# Mutation by Mutation: A Nanobody Against a DUF424 Protein

The target is a DUF424 domain-containing protein from Candidatus Micrarchaeota.

Target sequence: MLLMKIFKKKNEKIVAVCDAELIGKVLREGELVLNLEKYADFYNGEQADEESVERELLTATSINLVGDKATGIAKRMKLVRDSDIKRIQKVPHVQVYRI

Starting nanobody, the first template: QVQLQESGGGLVMTGGSLRLSCAVSGRTSSINDMAWFRQAPGKEREFVSGMRWLPGLEYSADSVKDRFTISRDKTKNTVYLQMNSLKPEDTAVYYCAAGLRRTSEPPFGADDYDYWGQGTQVTVSS

Predicted starting complex, target first:
Amino acid sequence: MLLMKIFKKKNEKIVAVCDAELIGKVLREGELVLNLEKYADFYNGEQADEESVERELLTATSINLVGDKATGIAKRMKLVRDSDIKRIQKVPHVQVYRI
Amino acid sequence: QVQLQESGGGLVMTGGSLRLSCAVSGRTSSINDMAWFRQAPGKEREFVSGMRWLPGLEYSADSVKDRFTISRDKTKNTVYLQMNSLKPEDTAVYYCAAGLRRTSEPPFGADDYDYWGQGTQVTVSS
């Protein structure tokens, strides 16, 4: 299941997508912390299916994705490359600003 | 196109706390990462703490990760560095930096950053 939250202002559309099971987790690896507890409000949006996520990503100016399902959609759409993805405890995370 | 202005530095006793601020203006939609670096006299500029501009991922040097916390005000274009349990070794000029490059690896090197503030002095006395 996916959660999607959209932030719009002026000339920006930020689409945040997270695999729902990851909300509230804090993932640590080395010097890195992916904190989905502290920043839950940024990701804890509306339940969304893949089609609605794809639609919103097409018009996004920036995207922030966490989890295999969320990042997988963007990879299939060729919005992100494997080289854009950082994994923390095997959880993929991607931020792409100004796509 | 990005301007950075640090504030909040000063003199503090060992064990004390300070919060540094970095006001970010200009073309903020181009920023991928924000970080704090520091430079003590006679030393190279070193990475302190950084974060993705869109919140979630944070990263800190091992020497400060339990004491310093980077954050961003959601409603402002301001980045903070909360420094706790300060030690004399933390004495340095602290710089705010913005990086525009898209990369999977967090940018830990000064050469990875494109815009810099003027710096703010932090002095920790015994």

Structures here are computed, and so is every verdict on whether a mutation strengthens, weakens or preserves binding; nothing was measured.

## T28G

What happens if Thr28, in the binder's CDR1, loses its side chain and becomes glycine?

Prediction: this candidate ranks better than the template. Thr28 only grazes the target's Tyr97, and Gly28 has no steady contact at all, so the gain doesn't come from a new grip. Elsewhere, the binder's Arg27 no longer sits close to the target's Arg98, and the backbone of Leu54 gives up a hydrogen bond to Asn64. Relief of the repulsion between two positive charges may explain the gain. Gly28 joins the template.

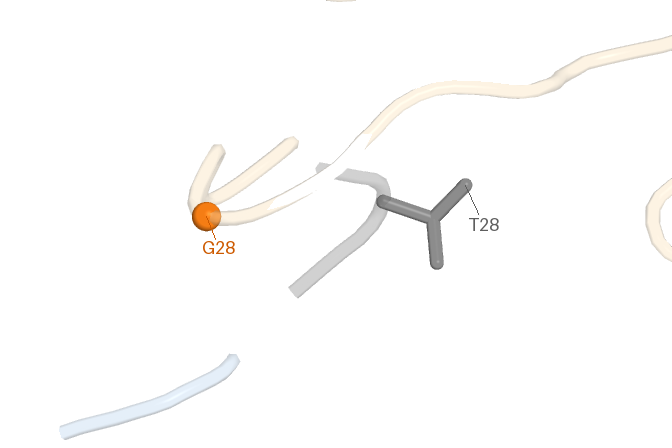
T28G, with the old binder laid onto the new pose: the old side chain is gray and the new one orange, while target residues, blue where drawn, are too far away to appear. Dashes in these pictures mark polar contacts in a single prediction; the text follows the consensus of the predictions, so the two can differ.

## L57F and R102T

Can CDR2 take a larger, aromatic side chain at Leu57 while Arg102, in CDR3, shrinks to threonine?

Prediction: predicted affinity falls far below the template's. Leu57 packs against the target's Leu34 and Ile88; Phe57 keeps Ile88, loses Leu34 and spreads over Leu32, Lys86 and His93. Arg102 has more to lose: a salt bridge with Asp84, a hydrogen bond to the backbone of Leu79 and packing on Val96. Thr102 merely grazes Tyr97. Threonine is short and uncharged, so it probably cannot replace the salt bridge, but the pair doesn't show which mutation costs more. The template is unchanged.

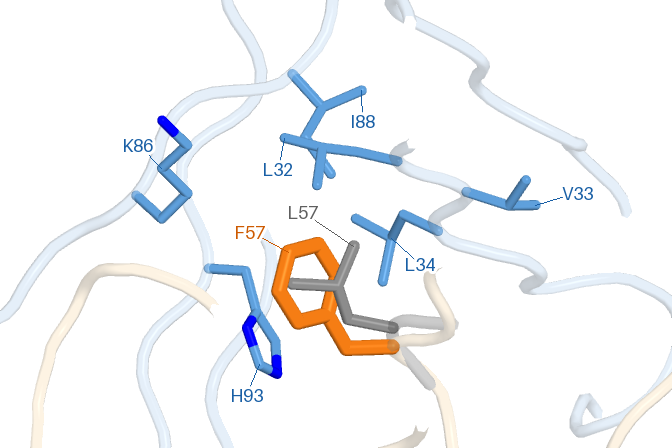
L57F, with the target's Leu32, Val33, Leu34, Lys86, Ile88 and His93.

## L54K and L57E

What if two CDR2 leucines, 54 and 57, both become charged, one positive and one negative?

Prediction: the candidate is expected to be a far weaker binder. In the template, Leu54 packs on the target's Ile14, Asn64, Gln95 and Tyr97, and its backbone bonds to Gln95. Leu57 covers Leu34 and Ile88. With both mutations the model finds no placement it trusts, so the new contacts cannot be read. A plausible reason is that charged groups are poorly suited to nonpolar neighbors such as Ile14, Leu34 and Ile88. Both leucines stay.

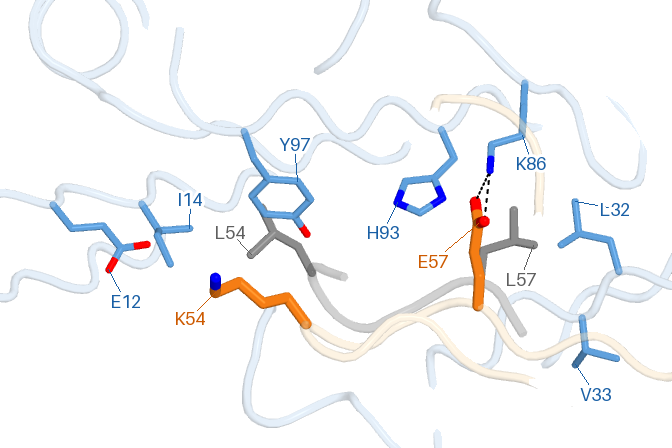
L54K and L57E, with the target's Glu12, Ile14, Leu32, Val33, Lys86, His93 and Tyr97.

## G56S and L57H

Would small, polar serine at Gly56 and histidine at Leu57 suit this stretch of CDR2?

Prediction: a large predicted loss. Gly56 forms a backbone-to-backbone hydrogen bond with the target's Asn35, next to Leu57's packing on Leu34 and Ile88. The modelled complex is no longer dependable once both change. Histidine is more polar than leucine, which may suit those two nonpolar residues less well; the part played by serine can't be separated. The template keeps Gly56 and Leu57.

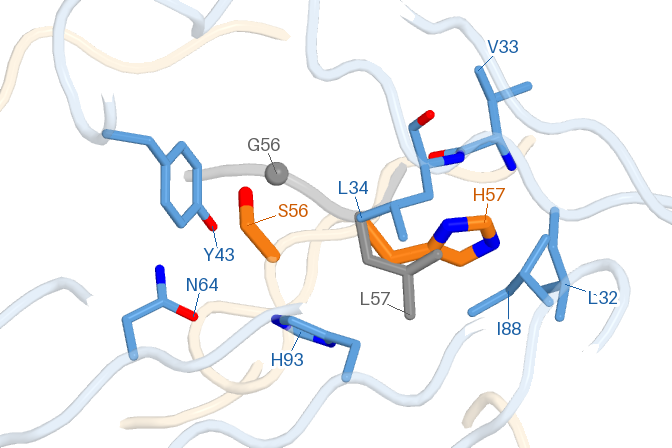
L57H and G56S, with the variant laid onto the earlier design's pose, beside the target's Leu32, Val33, Leu34, Tyr43, Asn64, Ile88 and His93.

## G28T, R52K, L54M and E105S

What do four mutations do together: threonine restored at 28, R52K and L54M in CDR2, and E105S in CDR3?

Prediction: predicted affinity rises above the template's. Thr28 has no steady contact, and Lys52 packs on the target's Gln95 just as Arg52 did. Met54 keeps leucine's neighbors, adds Ser62, and gains a backbone hydrogen bond to Tyr97. Ser105 gives up a salt bridge and packing with Lys86, keeping only a light touch. Methionine's long, flexible, nonpolar side chain may help it follow this surface, though the gain belongs to the group as a whole. All four mutations enter the template.

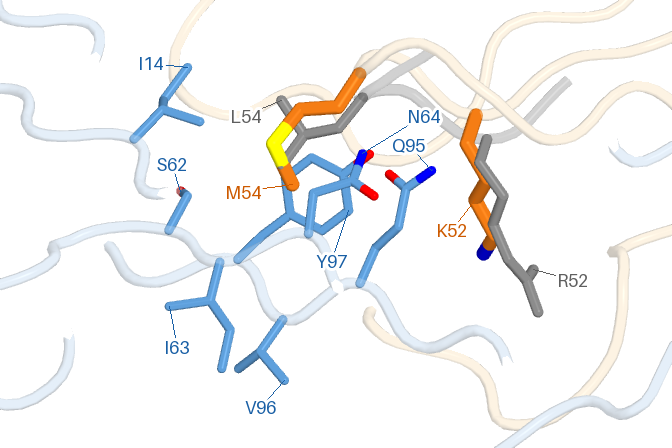
L54M and R52K, with the target's Ile14, Ser62, Ile63, Asn64, Gln95, Val96 and Tyr97.

## M54P and R101S

Can the new Met54 give way to proline, with Arg101 in CDR3 cut down to serine?

Prediction: the candidate ranks far worse. Pro54 still packs on the target's Tyr97 and picks up Phe42, but it loses Ile14, Ser62, Asn64 and the packing on Gln95. Two new hydrogen bonds from Ser104, to the backbones of Asp84 and Gln95, don't rescue it. Residue 101 has no steady target contact before or after, so the contacts point toward position 54, without proving it. Proline is probably too short and rigid to reach what methionine reaches. Met54 and Arg101 remain.

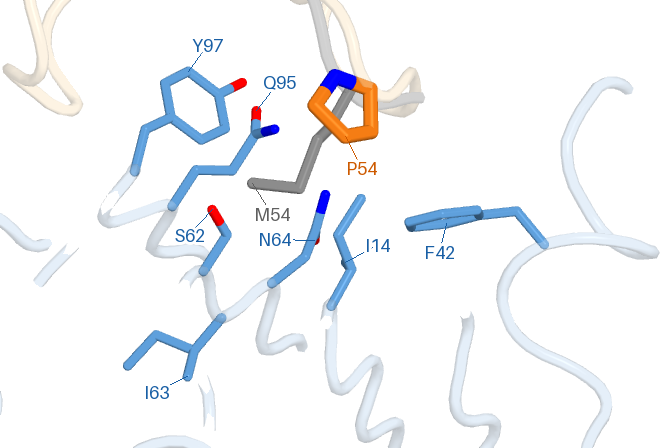
M54P, with the target's Ile14, Phe42, Ser62, Ile63, Asn64, Gln95 and Tyr97.

## N32L, M54F, P106V and D112E

How does the template respond to N32L in CDR1, M54F in CDR2, and P106V and D112E in CDR3?

Prediction: the combination is expected to hurt badly. Three of the four positions look calm: Leu32 packs on the target's Tyr97 as Asn32 did, Val106 stays on Leu32 of the target, and residue 112 has no steady contact either way. Phe54 changes more, keeping Ile14 and Tyr97 but losing its packing on Ser62, Asn64 and Gln95. A stiff aromatic ring may follow this surface less well than flexible methionine. No single mutation can be blamed, and the template holds.

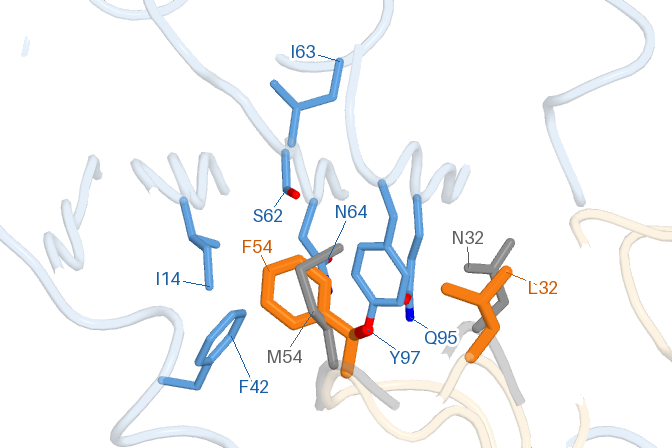
M54F and N32L, with the target's Ile14, Phe42, Ser62, Ile63, Asn64, Gln95 and Tyr97.

## L57K and S104A

Is a positive charge acceptable at Leu57 if Ser104, in CDR3, also becomes alanine?

Prediction: predicted affinity drops steeply. Leu57 now packs on the target's Ile88 and His93, while Ser104 lightly touches Ser83 and Lys86. The candidate's pose is too uncertain to show what replaces these contacts. Lysine's charge is probably a poor match for nonpolar Ile88, though the alanine may contribute too. Neither mutation is kept.

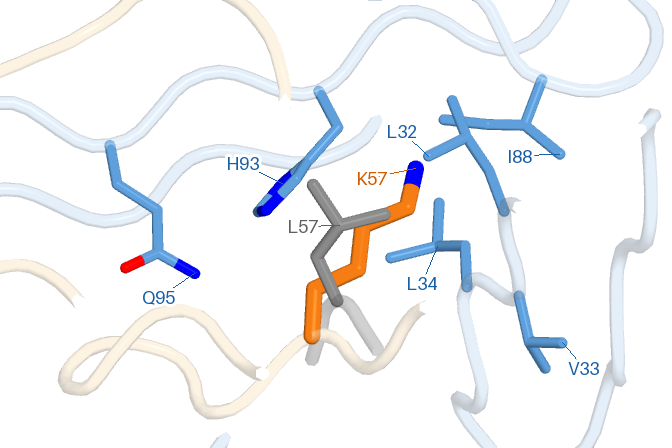
L57K, with the variant laid onto the earlier design's pose, beside the target's Leu32, Val33, Leu34, Ile88, His93 and Gln95.

## P55I, G56M, Y59N and F108H

Can CDR2 be rebuilt at three positions, 55, 56 and 59, while Phe108 in CDR3 becomes histidine?

Prediction: a far weaker binder is expected. Pro55 packs on the target's Tyr39 and Phe42, and its backbone bonds to Tyr43, Asn64 and Gln95. Gly56 pairs with Asn35 through the backbone, Phe108 packs on Glu31, and Tyr59 only skims Glu31 and Leu32. The model offers no reliable view of the replacements. Methionine's bulk where glycine has no side chain may crowd the interface, but four simultaneous mutations leave the cause open. The template carries on unaltered.

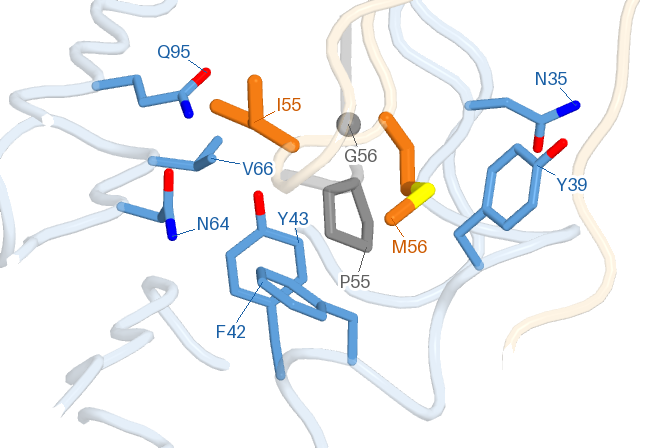
P55I and G56M, with the target's Asn35, Tyr39, Phe42, Tyr43, Asn64, Val66 and Gln95.

## K52I, E58R, Y59S and S104A

What if Glu58 in CDR2 reverses its charge, alongside K52I, Y59S and, in CDR3, S104A?

Prediction: the candidate ranks far below the template. Glu58 is richly connected: it has a salt bridge with the target's Lys38, a hydrogen bond to and packing on Tyr39, and a backbone pairing with Val33. Lys52 packs on Gln95; Tyr59 and Ser104 make only light contact. The new arrangement is unresolved. Arginine would bring positive charge toward Lys38, a likely source of repulsion, although its share of the loss is unknown. Glu58 and its companions stay.

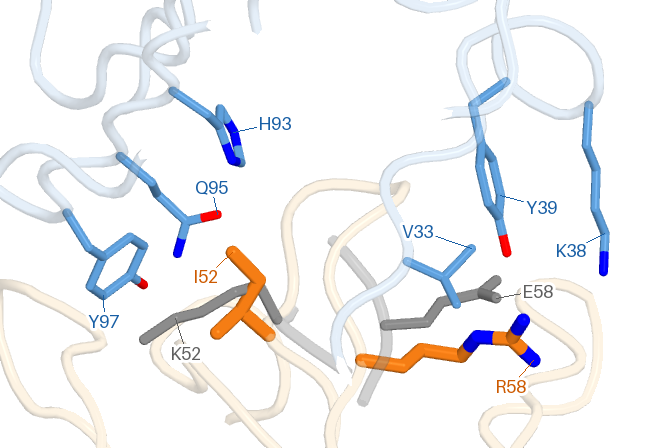
E58R and K52I, with the target's Val33, Lys38, Tyr39, His93, Gln95 and Tyr97.

## S29R, I31L, N32K and G56N

Do three CDR1 mutations, S29R, I31L and N32K, combine well with G56N in CDR2?

Prediction: a large predicted loss. Ser29 and Ile31 make only slight contact, with the target's Glu12 and Tyr97 respectively. Asn32 packs on Tyr97, and Gly56 holds its backbone bond to Asn35. Nothing trustworthy can be said about the new contacts. Asparagine adds a side chain where glycine has none, so crowding is one possible reason; the contacts don't settle it. All four positions revert to the template.

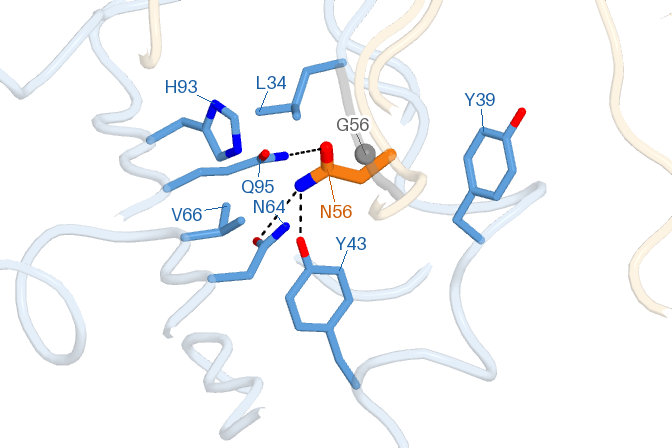
G56N, with the target's Leu34, Tyr39, Tyr43, Asn64, Val66, His93 and Gln95.

## P55K and S104T

Could lysine replace Pro55 in CDR2 while Ser104 in CDR3 becomes slightly larger threonine?

Prediction: this pair is expected to hurt binding severely. Pro55 lies against the target's Tyr39 and Phe42, with backbone bonds to Tyr43, Asn64 and Gln95, whereas Ser104 has only faint contact with Ser83 and Lys86. The candidate yields no dependable pose. A long, charged side chain is probably a poor substitute for compact, nonpolar proline beside aromatic rings, but threonine's effect isn't isolated. Pro55 and Ser104 are retained.

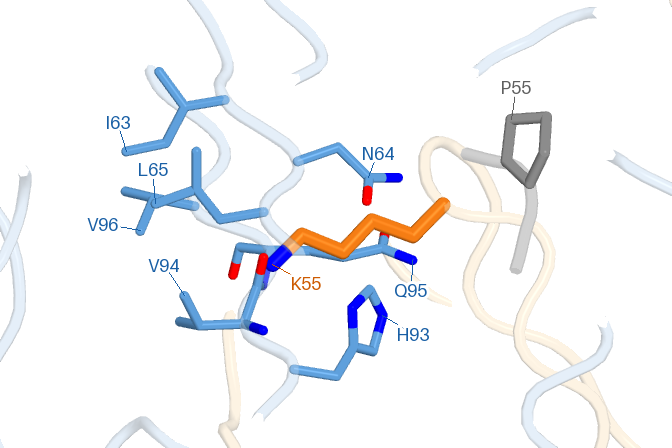
P55K, with the variant laid onto the earlier design's pose, beside the target's Ile63, Asn64, Leu65, His93, Val94, Gln95 and Val96.

## E58Q

What does Glu58 lose if it keeps its size but gives up its charge?

Prediction: predicted affinity falls sharply from this mutation alone. Gln58 keeps the backbone pairing with the target's Val33 and the hydrogen bond to Tyr39, but loses the salt bridge with Lys38 and the packing on Tyr39. Trp53 also lets go of Tyr97, and Ile70's backbone loses its bond to Lys38; a new hydrogen bond from Ser105 to Lys86 doesn't compensate. The missing negative charge is the likeliest reason. Glu58 stays in the template.

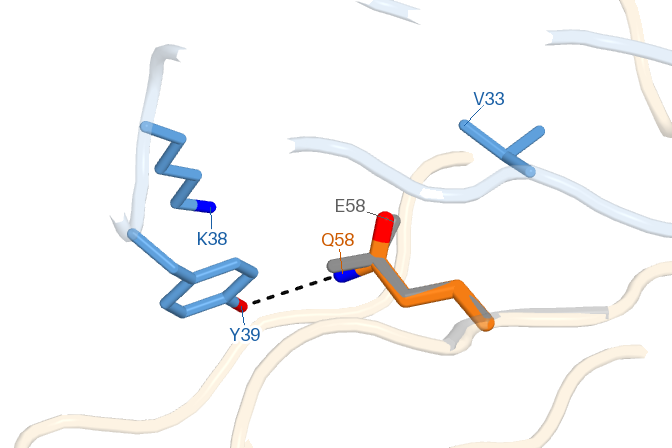
E58Q, with the target's Val33, Lys38 and Tyr39.

## R102Y

Can an aromatic side chain take over from Arg102 in CDR3?

Prediction: the candidate is expected to be a much weaker binder, and here too the mutation stands alone. In the current template Arg102 makes a hydrogen bond to the backbone of the target's Tyr97. Tyrosine's own contacts can't be judged, because its pose is unreliable. It lacks arginine's long, flexible, charged side chain, which may be what this position needs. Arg102 is kept.

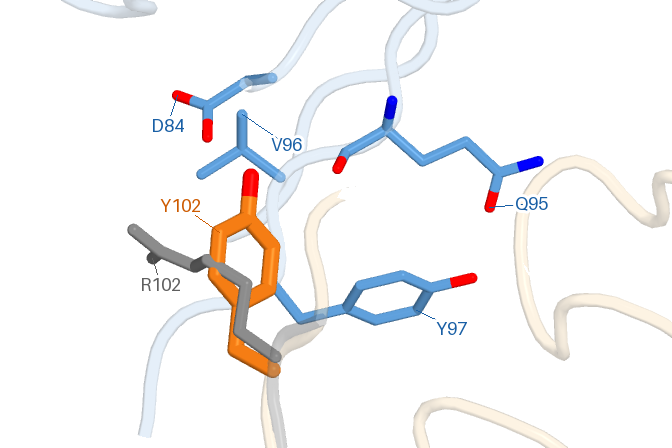
R102Y, with the variant laid onto the earlier design's pose, beside the target's Asp84, Gln95, Val96 and Tyr97.

## G56H, E58K, Y59R and R102F

What follows from G56H, E58K and Y59R in CDR2 together with R102F in CDR3?

Prediction: it ranks far worse than the template. The mutations touch Gly56's backbone bond to the target's Asn35, Glu58's salt bridge with Lys38 and Arg102's hydrogen bond to the backbone of Tyr97; Tyr59 adds little contact. The modelled interface is too unsure to trace further. Lysine at 58 would place like charges near each other, a probable handicap, but the four effects can't be divided. The template survives intact.

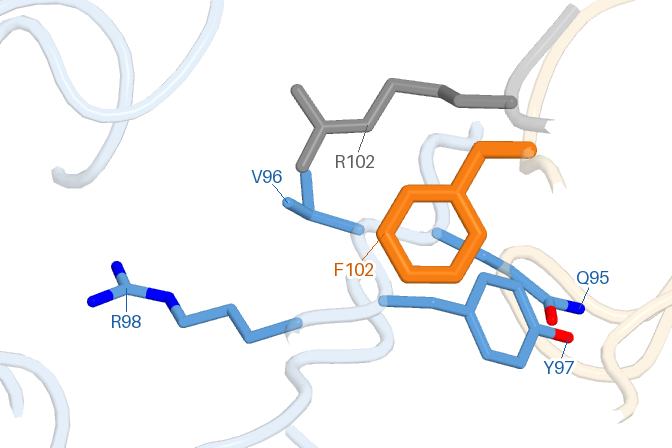
R102F, with the variant laid onto the earlier design's pose, beside the target's Gln95, Val96, Tyr97 and Arg98.

## N32R and E58D

What if Asn32 in CDR1 becomes arginine and Glu58 becomes shorter but keeps its negative charge?

Prediction: predicted affinity rises. Arg32 packs on the target's Tyr97, as Asn32 did. Asp58 preserves every contact of Glu58: the salt bridge with Lys38, the hydrogen bond to and packing on Tyr39, and the backbone pairing with Val33. Leu57 regains Leu34 and Arg102 now packs on Tyr97, while Trp53 and the backbone of Met54 lose contacts with Tyr97. Keeping the negative charge probably lets position 58 tolerate the change; which mutation brings the gain is unclear. Arg32 and Asp58 enter the template.

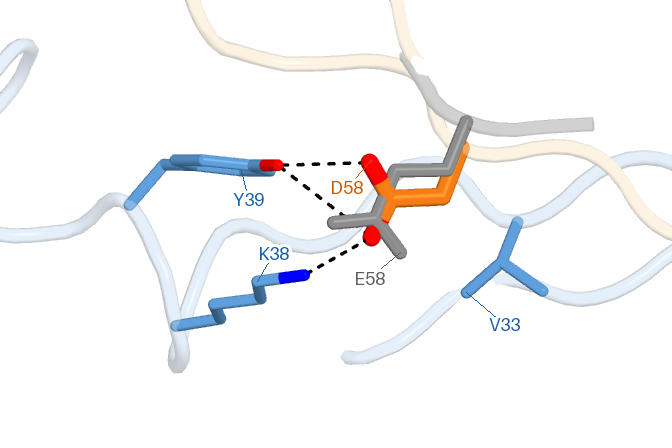
E58D, with the target's Val33, Lys38 and Tyr39.

## L57W

Does the largest aromatic side chain improve on Leu57?

Prediction: the candidate ranks worse, a plain loss from a single mutation. Trp57 keeps the target's Ile88 and adds Lys86 and His93, but loses Leu34. Nearby, Gly56 drops its backbone bond to Asn35 and Lys65 its hydrogen bond to the backbone of Gly30; Arg102 no longer packs on Tyr97. Tryptophan's size may disturb the fit around it. Leu57 stays.

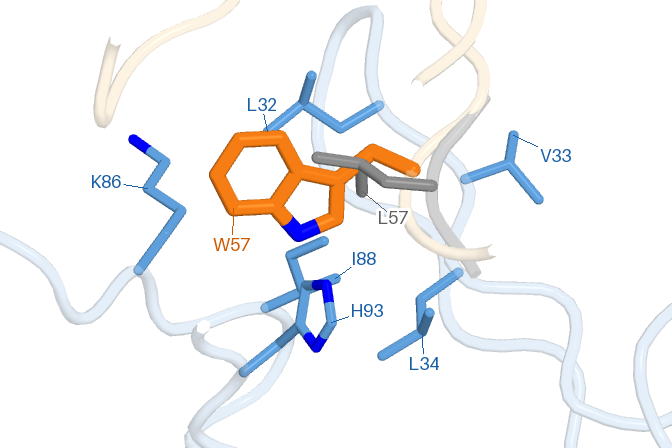
L57W, with the target's Leu32, Val33, Leu34, Lys86, Ile88 and His93.

## The final template

The overall best is the template carrying N32R, R52K, L54M, E58D and E105S relative to the start, with Thr28 back in place. It is predicted to bind far better than the starting nanobody, and its modelled interface is confident.

Final nanobody: QVQLQESGGGLVMTGGSLRLSCAVSGRTSSIRDMAWFRQAPGKEREFVSGMKWMPGLDYSADSVKDRFTISRDKTKNTVYLQMNSLKPEDTAVYYCAAGLRRTSSPPFGADDYDYWGQGTQVTVSS

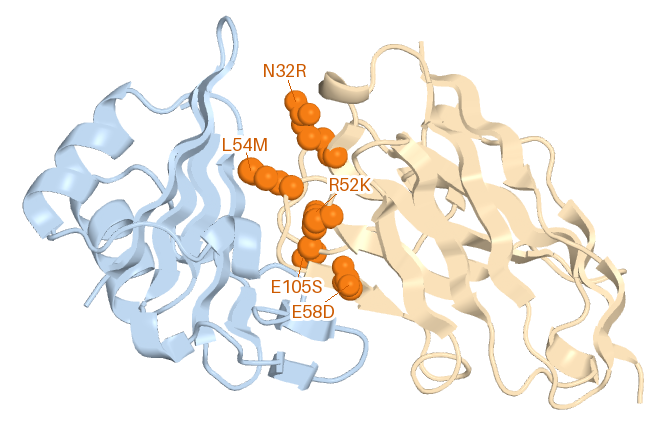
The whole final complex, with the target pale blue, the binder pale orange and the side chains that differ from the start shown as orange spheres.

## What this target wants from a binder

The predictions favor a CDR2 that keeps its backbone close to the target, with a few well-matched side chains. Position 58 needs a negative charge facing the target's Lys38: aspartate keeps the contacts, while neutral glutamine alone is expected to hurt badly. Position 57 favors leucine against Leu34 and Ile88. Tryptophan alone is a predicted loss, and phenylalanine, histidine and charged residues appear only in losing combinations.

At position 54, a flexible, nonpolar side chain looks best. Methionine arrives in a winning group; lysine, proline and phenylalanine all fall in losing ones. Keep Pro55 and Gly56 too, though no replacement there was tested alone.

In CDR3, Arg102 is worth protecting, since tyrosine alone is predicted to be far worse. In CDR1, arginine at 32 can pack on Tyr97, but its own benefit is unproven.

Not every contact matters equally. The salt bridge from Glu105 disappears in a winning group, and Trp53's packing on Tyr97 is lost in winning and losing candidates alike. Avoid, above all, removing or reversing the charge at 58, and be wary of bulk at 56 or charge at 57.